# Fitting a minibinder to a basic patch on a Sphingorhabdus endonuclease

A lone histidine, set on a strand amid arginines and lysines, is the landmark of this site on the DNA/RNA non-specific endonuclease from Sphingorhabdus. The binder is a helical minibinder of 71 residues. All structures and binding changes here are computed, and none is measured in the lab.

Target sequence: MVRSGGYNFSRDFEGRSGPASGELRLQPNQKRSRSAQRNAGKPDRKPSDHGGHLIAREFGGPEIPENHIAQDAKINRGAYRRLENGWKKALKRGKKVEVEIIPKYTGNSRRPDYIEVKYKVNGKPHRTTVPNIRKGK

Starting binder: MRERIRRLLSPENRILFDKFIDKFLEEYRKNKNDPDLTVYYYISEFMDEFEELDENFEELFDALYDLFKSQ

Computed backbone of the complex, before any changes:
């Protein structure tokens, strides 16, 4: 368990990025780590992946390896970004947003198949799943 | 290609697009053959510059992909 940027991060027993959790805030982190991005999900990373953040930089997500996963770039900038925009809007309206973001793996792959997202808005629980597998691949 | 992207953006985000796009295109051109810093990395970095995007993320991604790949 590593605490960084005000968030908790873990690795599973295989050393893969595990759950990231905490209370979100609007505190943009302007730095990016090319190493963390470059290495996320190797060797199981796909050509259309990039090293996506579990906790986005706009929420103060740190530039550590534990906050990065191999994620399909279009899914990252579509479905996942849409979820983050919802959290941003809630925070701007003064609501408390708490998250637990859980990459899910099959076997020994270092590339998650999907991301389970549990969150609370003013204590009301929600959950959703963001896929990371496209059909035909 | 820039006009297609601009039509997908709010007036506020058009200002950010005009401000930053040439910087990101230059960085992409310098690193075009890097196997790890691909077009997908640069699109992701650039999309982080936008404020409050509309629900057309996938269309915006595709338009940006075409712009970056044209370099």
């Amino acid at each position: 368990m590593v605490r960084s940027g005000g968030y908790n991060f873990s690795r599973d027993f295989e050393g893969r990025s595990g759950p990231a959790s905490g209370e979100l805030r609007l505190q943009p982190n302007q730095k990016r780590s090319r190493s963390a991005q470059r290495n996320a999900g190797k060797p199981d990373r796909k050509p259309s992946d990039h090293g996506g953040h579990l906790i986005a930089r706009e929420f103060g997500g740190p530039e550590i390896p534990e906050n990065h996963i191999a994620q399909d770039a279009k899914i990252n900038r579509g479905a996942y970004r849409r979820l983050e925009n919802g959290w941003k809007k809630a925070l701007k309206r003064g609501k408390k947003v708490e998250v637990e973001i859980i990459p899910k793996y099959t076997g020994n792959s270092r590339r998650p198949d999907y991301i389970e997202v549990k969150y609370k808005v003013n204590g009301k629980p929600h959950r959703t799943t963001v896929p990371n597998i496209r059909k035909g691949k | 290609m820039r006009e297609r992207i601009r039509r997908l953006l709010s007036p506020e985000n058009r200002i950010l697009f005009d401000k930053f796009i040439d910087k990101f295109l230059e960085e992409y051109r310098k690193n075009k053959n890097d196997p790890d810093l691909t077009v997908y990395y640069y699109i992701s970095e650039f999309m982080d510059e936008f404020e409050e995007l509309d629900e057309n993320f996938e269309e915006l991604f595709d338009a940006l992909y075409d712009l970056f790949k044209s370099q």

That histidine is the target's H50. Each variant carries one or more swaps, chosen by a script, and is compared with the best design so far, which I call the baseline. Swaps are always in the binder.

## Helix 4 and the nearby loops

The first variant combines D34S in a loop with F61Y and D62E in helix 4. The starting binder has no reliable placement on the target, so there are no old contacts to describe. Against the baseline, this variant is predicted to bind more weakly. It cannot be placed reliably either, which leaves the drop unexplained.

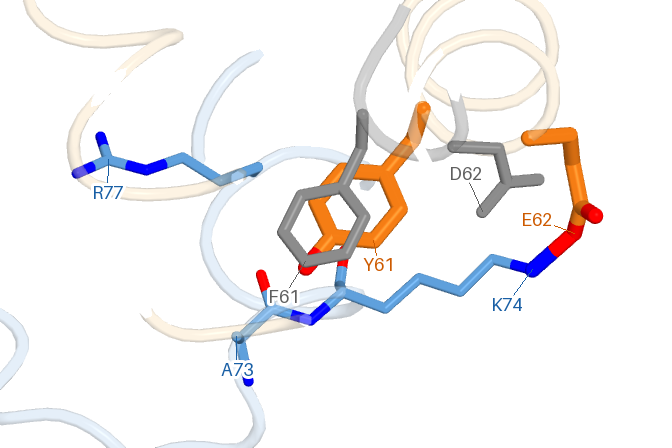
F61Y and D62E near target A73, K74 and R77, with old side chains in gray, new ones in orange and target residues in blue. These views use one predicted model apiece and draw its polar contacts as dashes; a bond that most other predictions lack is treated as absent in the text.

Next come E58Q and D62E, both in helix 4 and again without known contacts. The pair is expected to lower affinity, so the starting design stays. The position of the binder remains too uncertain to suggest why.

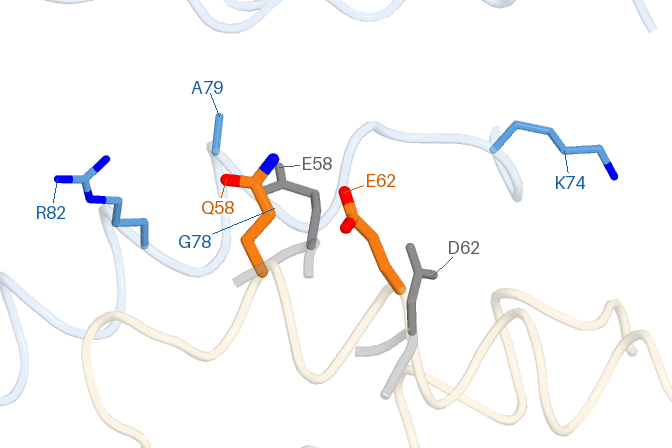
E58Q and D62E with target K74, G78, A79 and R82.

E52G removes a loop side chain from the same unplaced binder, while F61W enlarges an aromatic ring in helix 4. This set outperforms the baseline in the prediction, and both swaps are carried forward.

There is now a credible complex. Binder W61 lies against target A73, K74 and R77 and hydrogen bonds to the backbone of K137, while binder G52 only grazes target R81 and N85. Tryptophan offers a broad face for the aliphatic stems of lysine and arginine, plus an NH donor that phenylalanine lacks. That is a plausible explanation, but glycine may also help the loop turn, so the credit is shared.

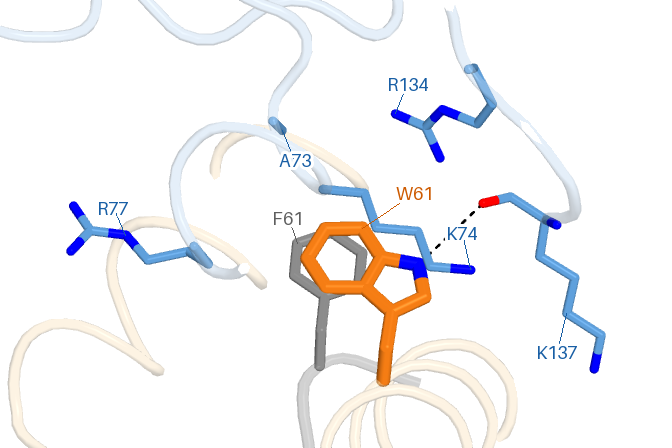
F61W among target A73, K74, R77, R134 and K137.

## Helix 3 and its neighbours

Y42Q and S44E in helix 3 arrive with F57E in helix 4. In the baseline, Y42 just brushes target R34, S44 hydrogen bonds to target H50 and R77, and F57 rests on target K74, R77 and G78. The computed call is much weaker binding, with no dependable pose left. Adding acids to face a basic surface is apparently not enough. Glutamate may be too long for the serine's place and too polar for the ring's.

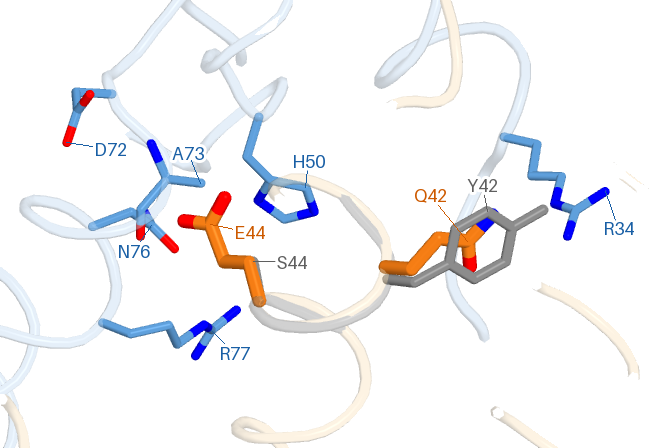
S44E and Y42Q with target R34, H50, N76 and R77.

F57N alone puts a small amide in place of the ring covering target K74, R77 and G78. The variant is predicted to bind far more weakly than the baseline, and it loses its defined placement. This time position 57 is isolated. Target G78 has no side chain, so it probably leaves room that a ring fills well and a polar group does not.

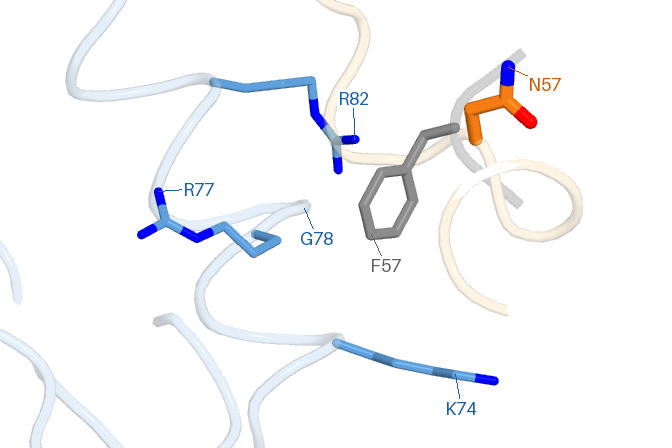
F57N beside target K74, R77, G78 and R82.

Now take D36E and L37F, in the loop before helix 3, together with E58Q. D36 forms salt bridges with target R38 and K42, L37 leans on target R34 and R38, and E58 pairs with target K74. These swaps are expected to lower affinity sharply, and no trustworthy complex emerges. Losing the charge opposite K74 could be responsible, although the loop changes cannot be separated from it.

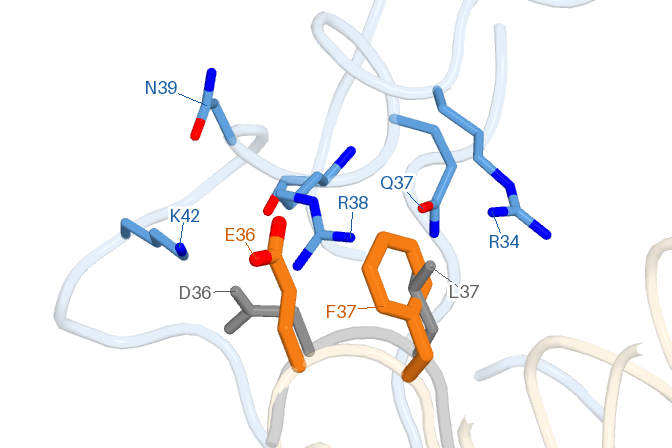
D36E and L37F near target R34, Q37, R38 and K42.

E27D shortens an acid in helix 2 that has no consistent contact with the target. In the prediction it roughly matches the baseline, and it is not kept. D27 gains a salt bridge to target R34, and binder S44 settles against target R77. Meanwhile, binder L37 slips off target R38, and the backbone hydrogen bonds linking S44 to target R77 and W61 to target K137 disappear. The gains and losses may simply cancel.

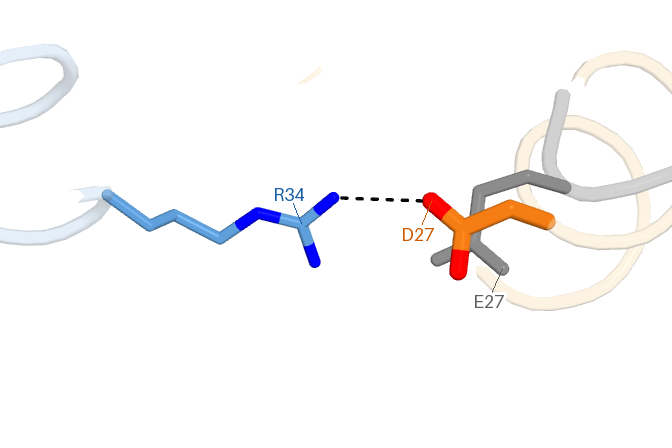
E27D with target R34.

Y40A strips a ring from helix 3, where it touches target S48 and R134. Modelled binding is weakened relative to the baseline. Alanine still reaches S48 but no longer meets R134. Elsewhere, binder L37 loses target R34, and W61 loses its hydrogen bond to target K137. The tyrosine seems to help seat the binder, although a pose survives without it.

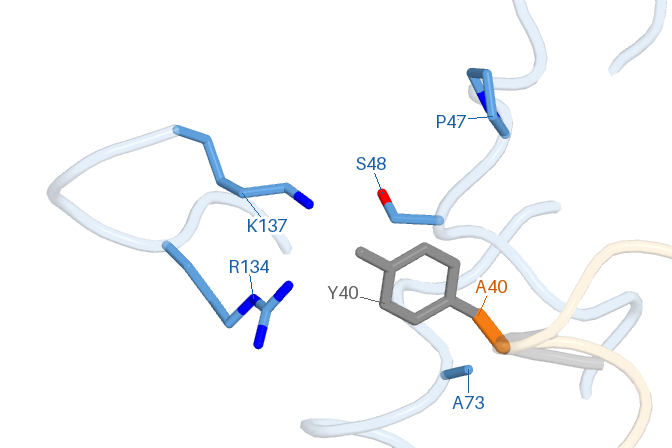
Y40A with target P47, S48, R134 and K137.

The next variant has E27Y, F57D and E58D. E27 has no regular partner, F57 covers the target helix around G78, and E58 bridges to target K74. Predicted binding is far weaker than the baseline's, and the pose becomes uncertain. F57D is the natural suspect, since glutamate, asparagine and aspartate at this position all accompany large losses. A shorter acid at 58 may add to the damage.

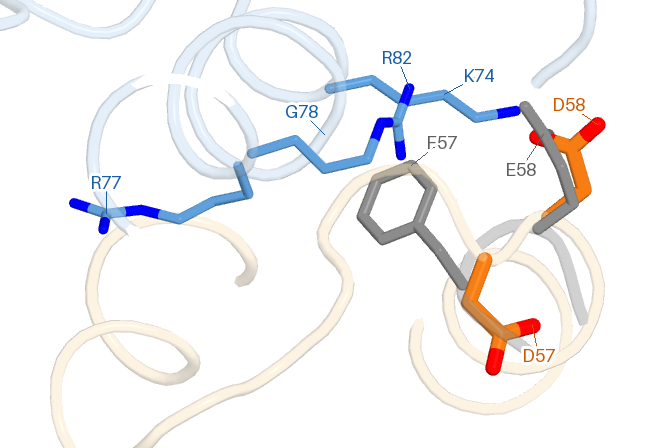
F57D and E58D facing target K74, R77, G78 and R82.

Y41S and D48W change helix 3, and F50I changes the loop after it. Y41 sits against target Q37 and H50, D48 forms salt bridges with target R32, R57 and R77, and the backbone of F50 hydrogen bonds to target R81. The set is computed to fall far short of the baseline, with no clear docking position. My first guess is D48W, which puts a bulky neutral ring where a compact carboxylate balances an arginine cluster, but it is not tested alone.

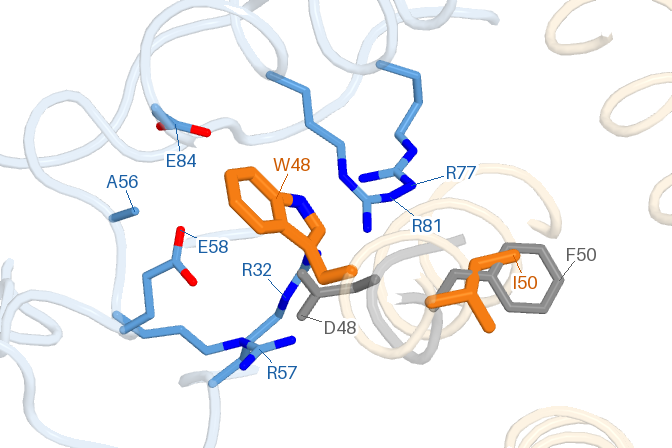
D48W and F50I with target R32, R57, R77 and R81.

Y40D and Y41M replace adjacent tyrosines, the first touching target S48 and R134 and the second target Q37 and H50. The call is a large drop in predicted binding, and the binder no longer settles in one place. Even alanine at 40 costs something, so lost ring packing probably contributes. The added charge or the methionine may account for the rest.

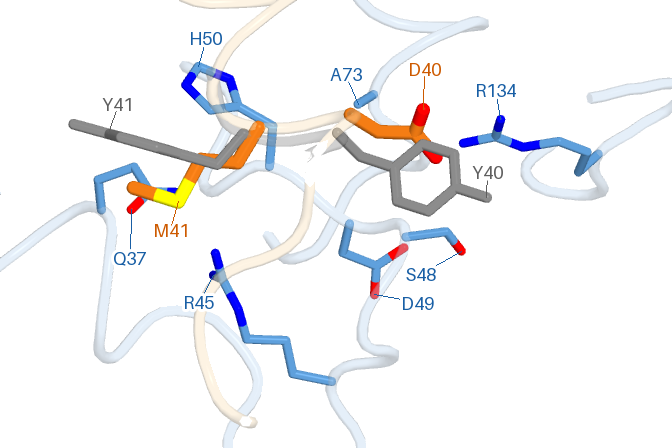
Y40D and Y41M with target Q37, S48, H50 and R134.

## The acidic side of helix 4

E58R reverses the charge that pairs with target K74, and D62H replaces an acid lying against target K137. Next to the baseline, this variant is predicted to bind much more weakly and has no reliable pose. Removing acids near lysines and adding an arginine plausibly turns attraction into repulsion.

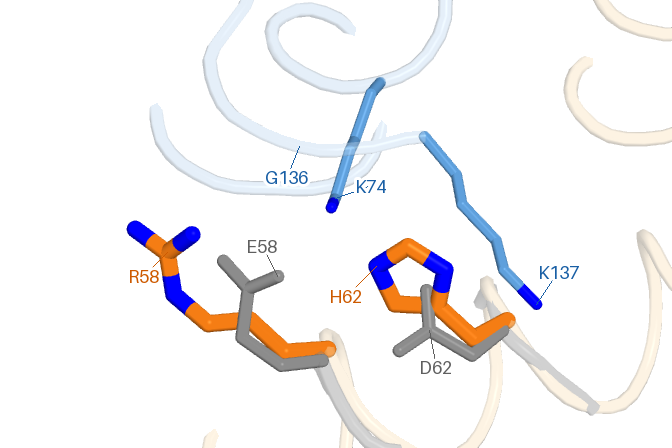
E58R and D62H near target K74, G136 and K137.

D62Y changes only the aspartate that touches target K137. It is expected to reduce affinity greatly, and the modelled complex loses definition. The baseline shows no salt bridge here, so the contacts alone do not explain so large an effect. A small acid may suit the space beside this lysine, which would also fit the losses in variants carrying D62E or D62H.

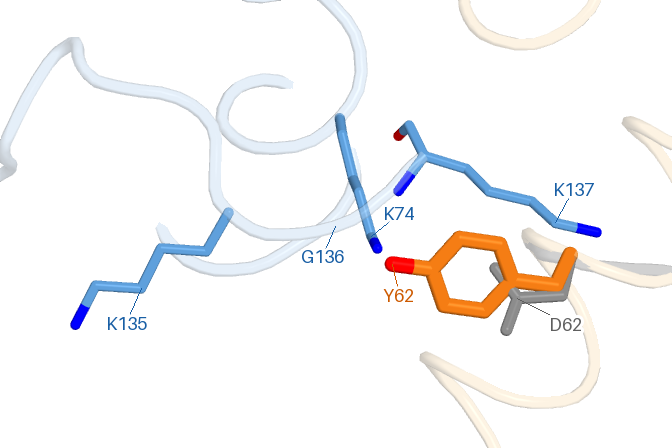
D62Y with target K74, K135, G136 and K137.

## The loops flanking helix 3

D36Y and L37F alter the loop leading into helix 3, and Y41H alters the helix itself. D36 pairs with target R38 and K42, L37 touches target R34 and R38, and Y41 meets target Q37 and H50. The set outperforms the baseline by a wide predicted margin, and all three swaps are carried forward.

Y36 gives up the salt bridges, lies along target R38, K42 and R45, and uses its backbone to hydrogen bond to R45. F37 spans target R34, Q37 and R38. H41 keeps the H50 contact but leaves Q37, which now hydrogen bonds to binder E45. The loop's rings probably cover the long basic side chains well, while the smaller histidine may make room for E45. No single swap can claim the gain, and L37F also appears in an earlier variant that fares badly.

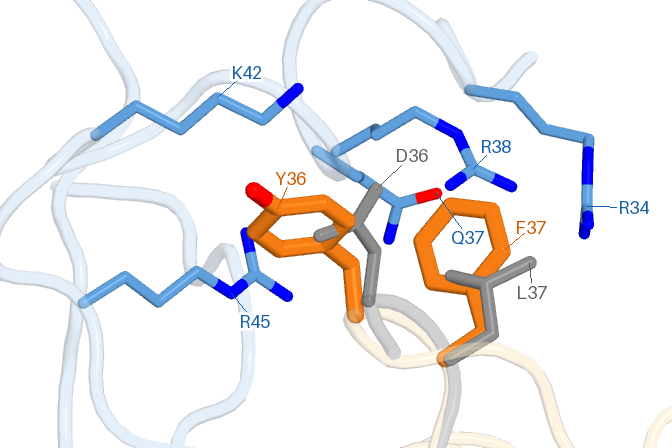
D36Y and L37F with target R34, Q37, R38, K42 and R45.

L53V, in the loop after helix 3, shortens a side chain resting on target R82. Computed binding improves, and this variant becomes the baseline. V53 contacts both target R81 and R82, so the compact, branched side chain may let the loop sit more snugly against the target helix.

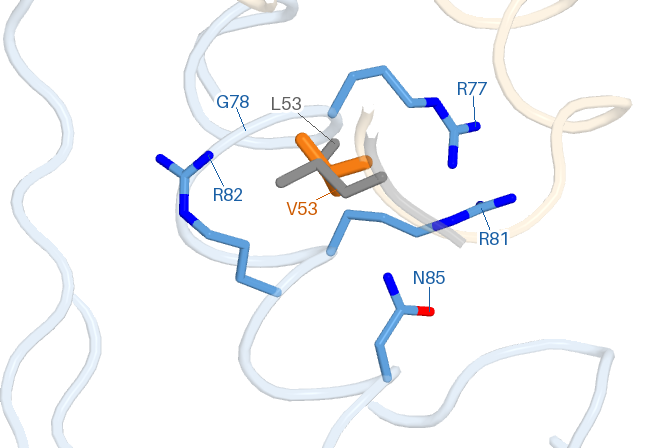
L53V beside target R77, G78, R81, R82 and N85.

## The acids facing target R32

D34E and D48E each lengthen an acid, and E45L replaces one with a hydrophobe. D34 pairs with target R38. E45 bridges to target R32 and hydrogen bonds to Q37 and H50, while D48 now engages target R32, R57, R77 and R81. The variant is predicted to bind far more weakly than the baseline, with no convincing pose. Leucine cannot make E45's polar contacts, and an extra methylene at 48 may misplace the charge.

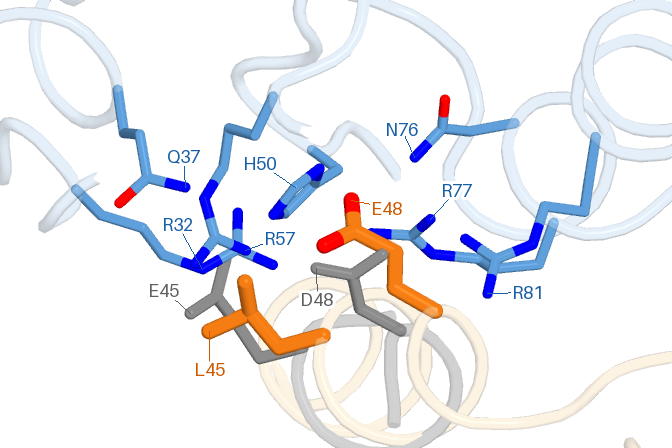
D48E and E45L among target R32, Q37, H50, R57, R77 and R81.

F37L, E45Y and D62F touch separate parts of the interface. F37 covers target R34, Q37 and R38, E45 links target R32, Q37 and H50, and D62 sits by target K137. Together they are expected to lower affinity severely, and the placement is again unresolved. D62F resembles the costly D62Y, and E45Y removes a well-connected acid, so there is more than one likely cause.

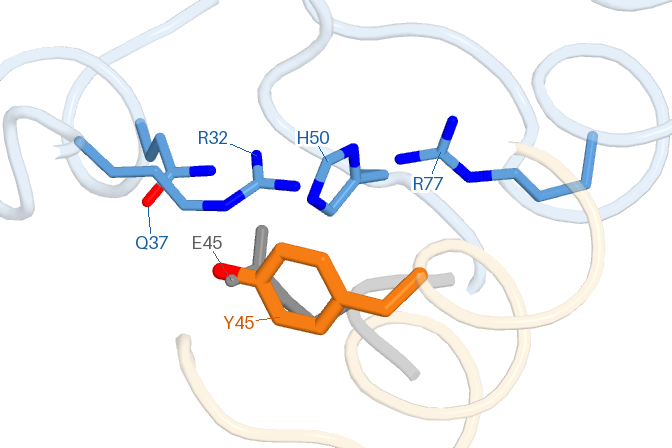
E45Y with target R32, Q37, H50 and R77.

## What this target wants from a binder

The best design overall carries D36Y, L37F, Y41H, E52G, L53V and F61W. It is predicted to bind far better than the start, with a confidently modelled interface.

Final binder: MRERIRRLLSPENRILFDKFIDKFLEEYRKNKNDPYFTVYHYISEFMDEFEGVDENFEELWDALYDLFKSQ

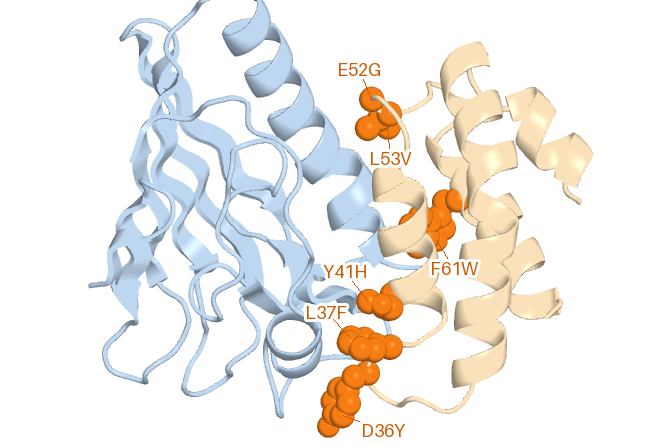
The whole final complex, with the target in pale blue, the binder in pale orange and side chains that differ from the start as orange spheres.

The predictions favor treating the target's arginines and lysines as both charges and packing surfaces. For packing, they favor aromatic binder residues at 57 and 61 against target K74 and R77, at 36 and 37 around target R38, and at 40 beside target S48. Valine at 53 suits target R81 and R82, and histidine at 41 fits beside target H50. Single swaps support F57, Y40 and V53, whereas the others rest on combined changes.

For polar contacts, the predictions favor keeping binder D48 in the arginine cluster, E45 by target R32, Q37 and H50, and E58 opposite target K74. They also favor a small hydrogen-bonding residue at 44 and aspartate at 62, next to target K137. Among these, only position 62 is tested alone.

The changes to avoid, on these predictions, are polar residues at 57, loss of the ring at 40, and bulky or positive replacements for the interface acids. Extra negative charge does not help by default, and even a new salt bridge can leave predicted binding where it was.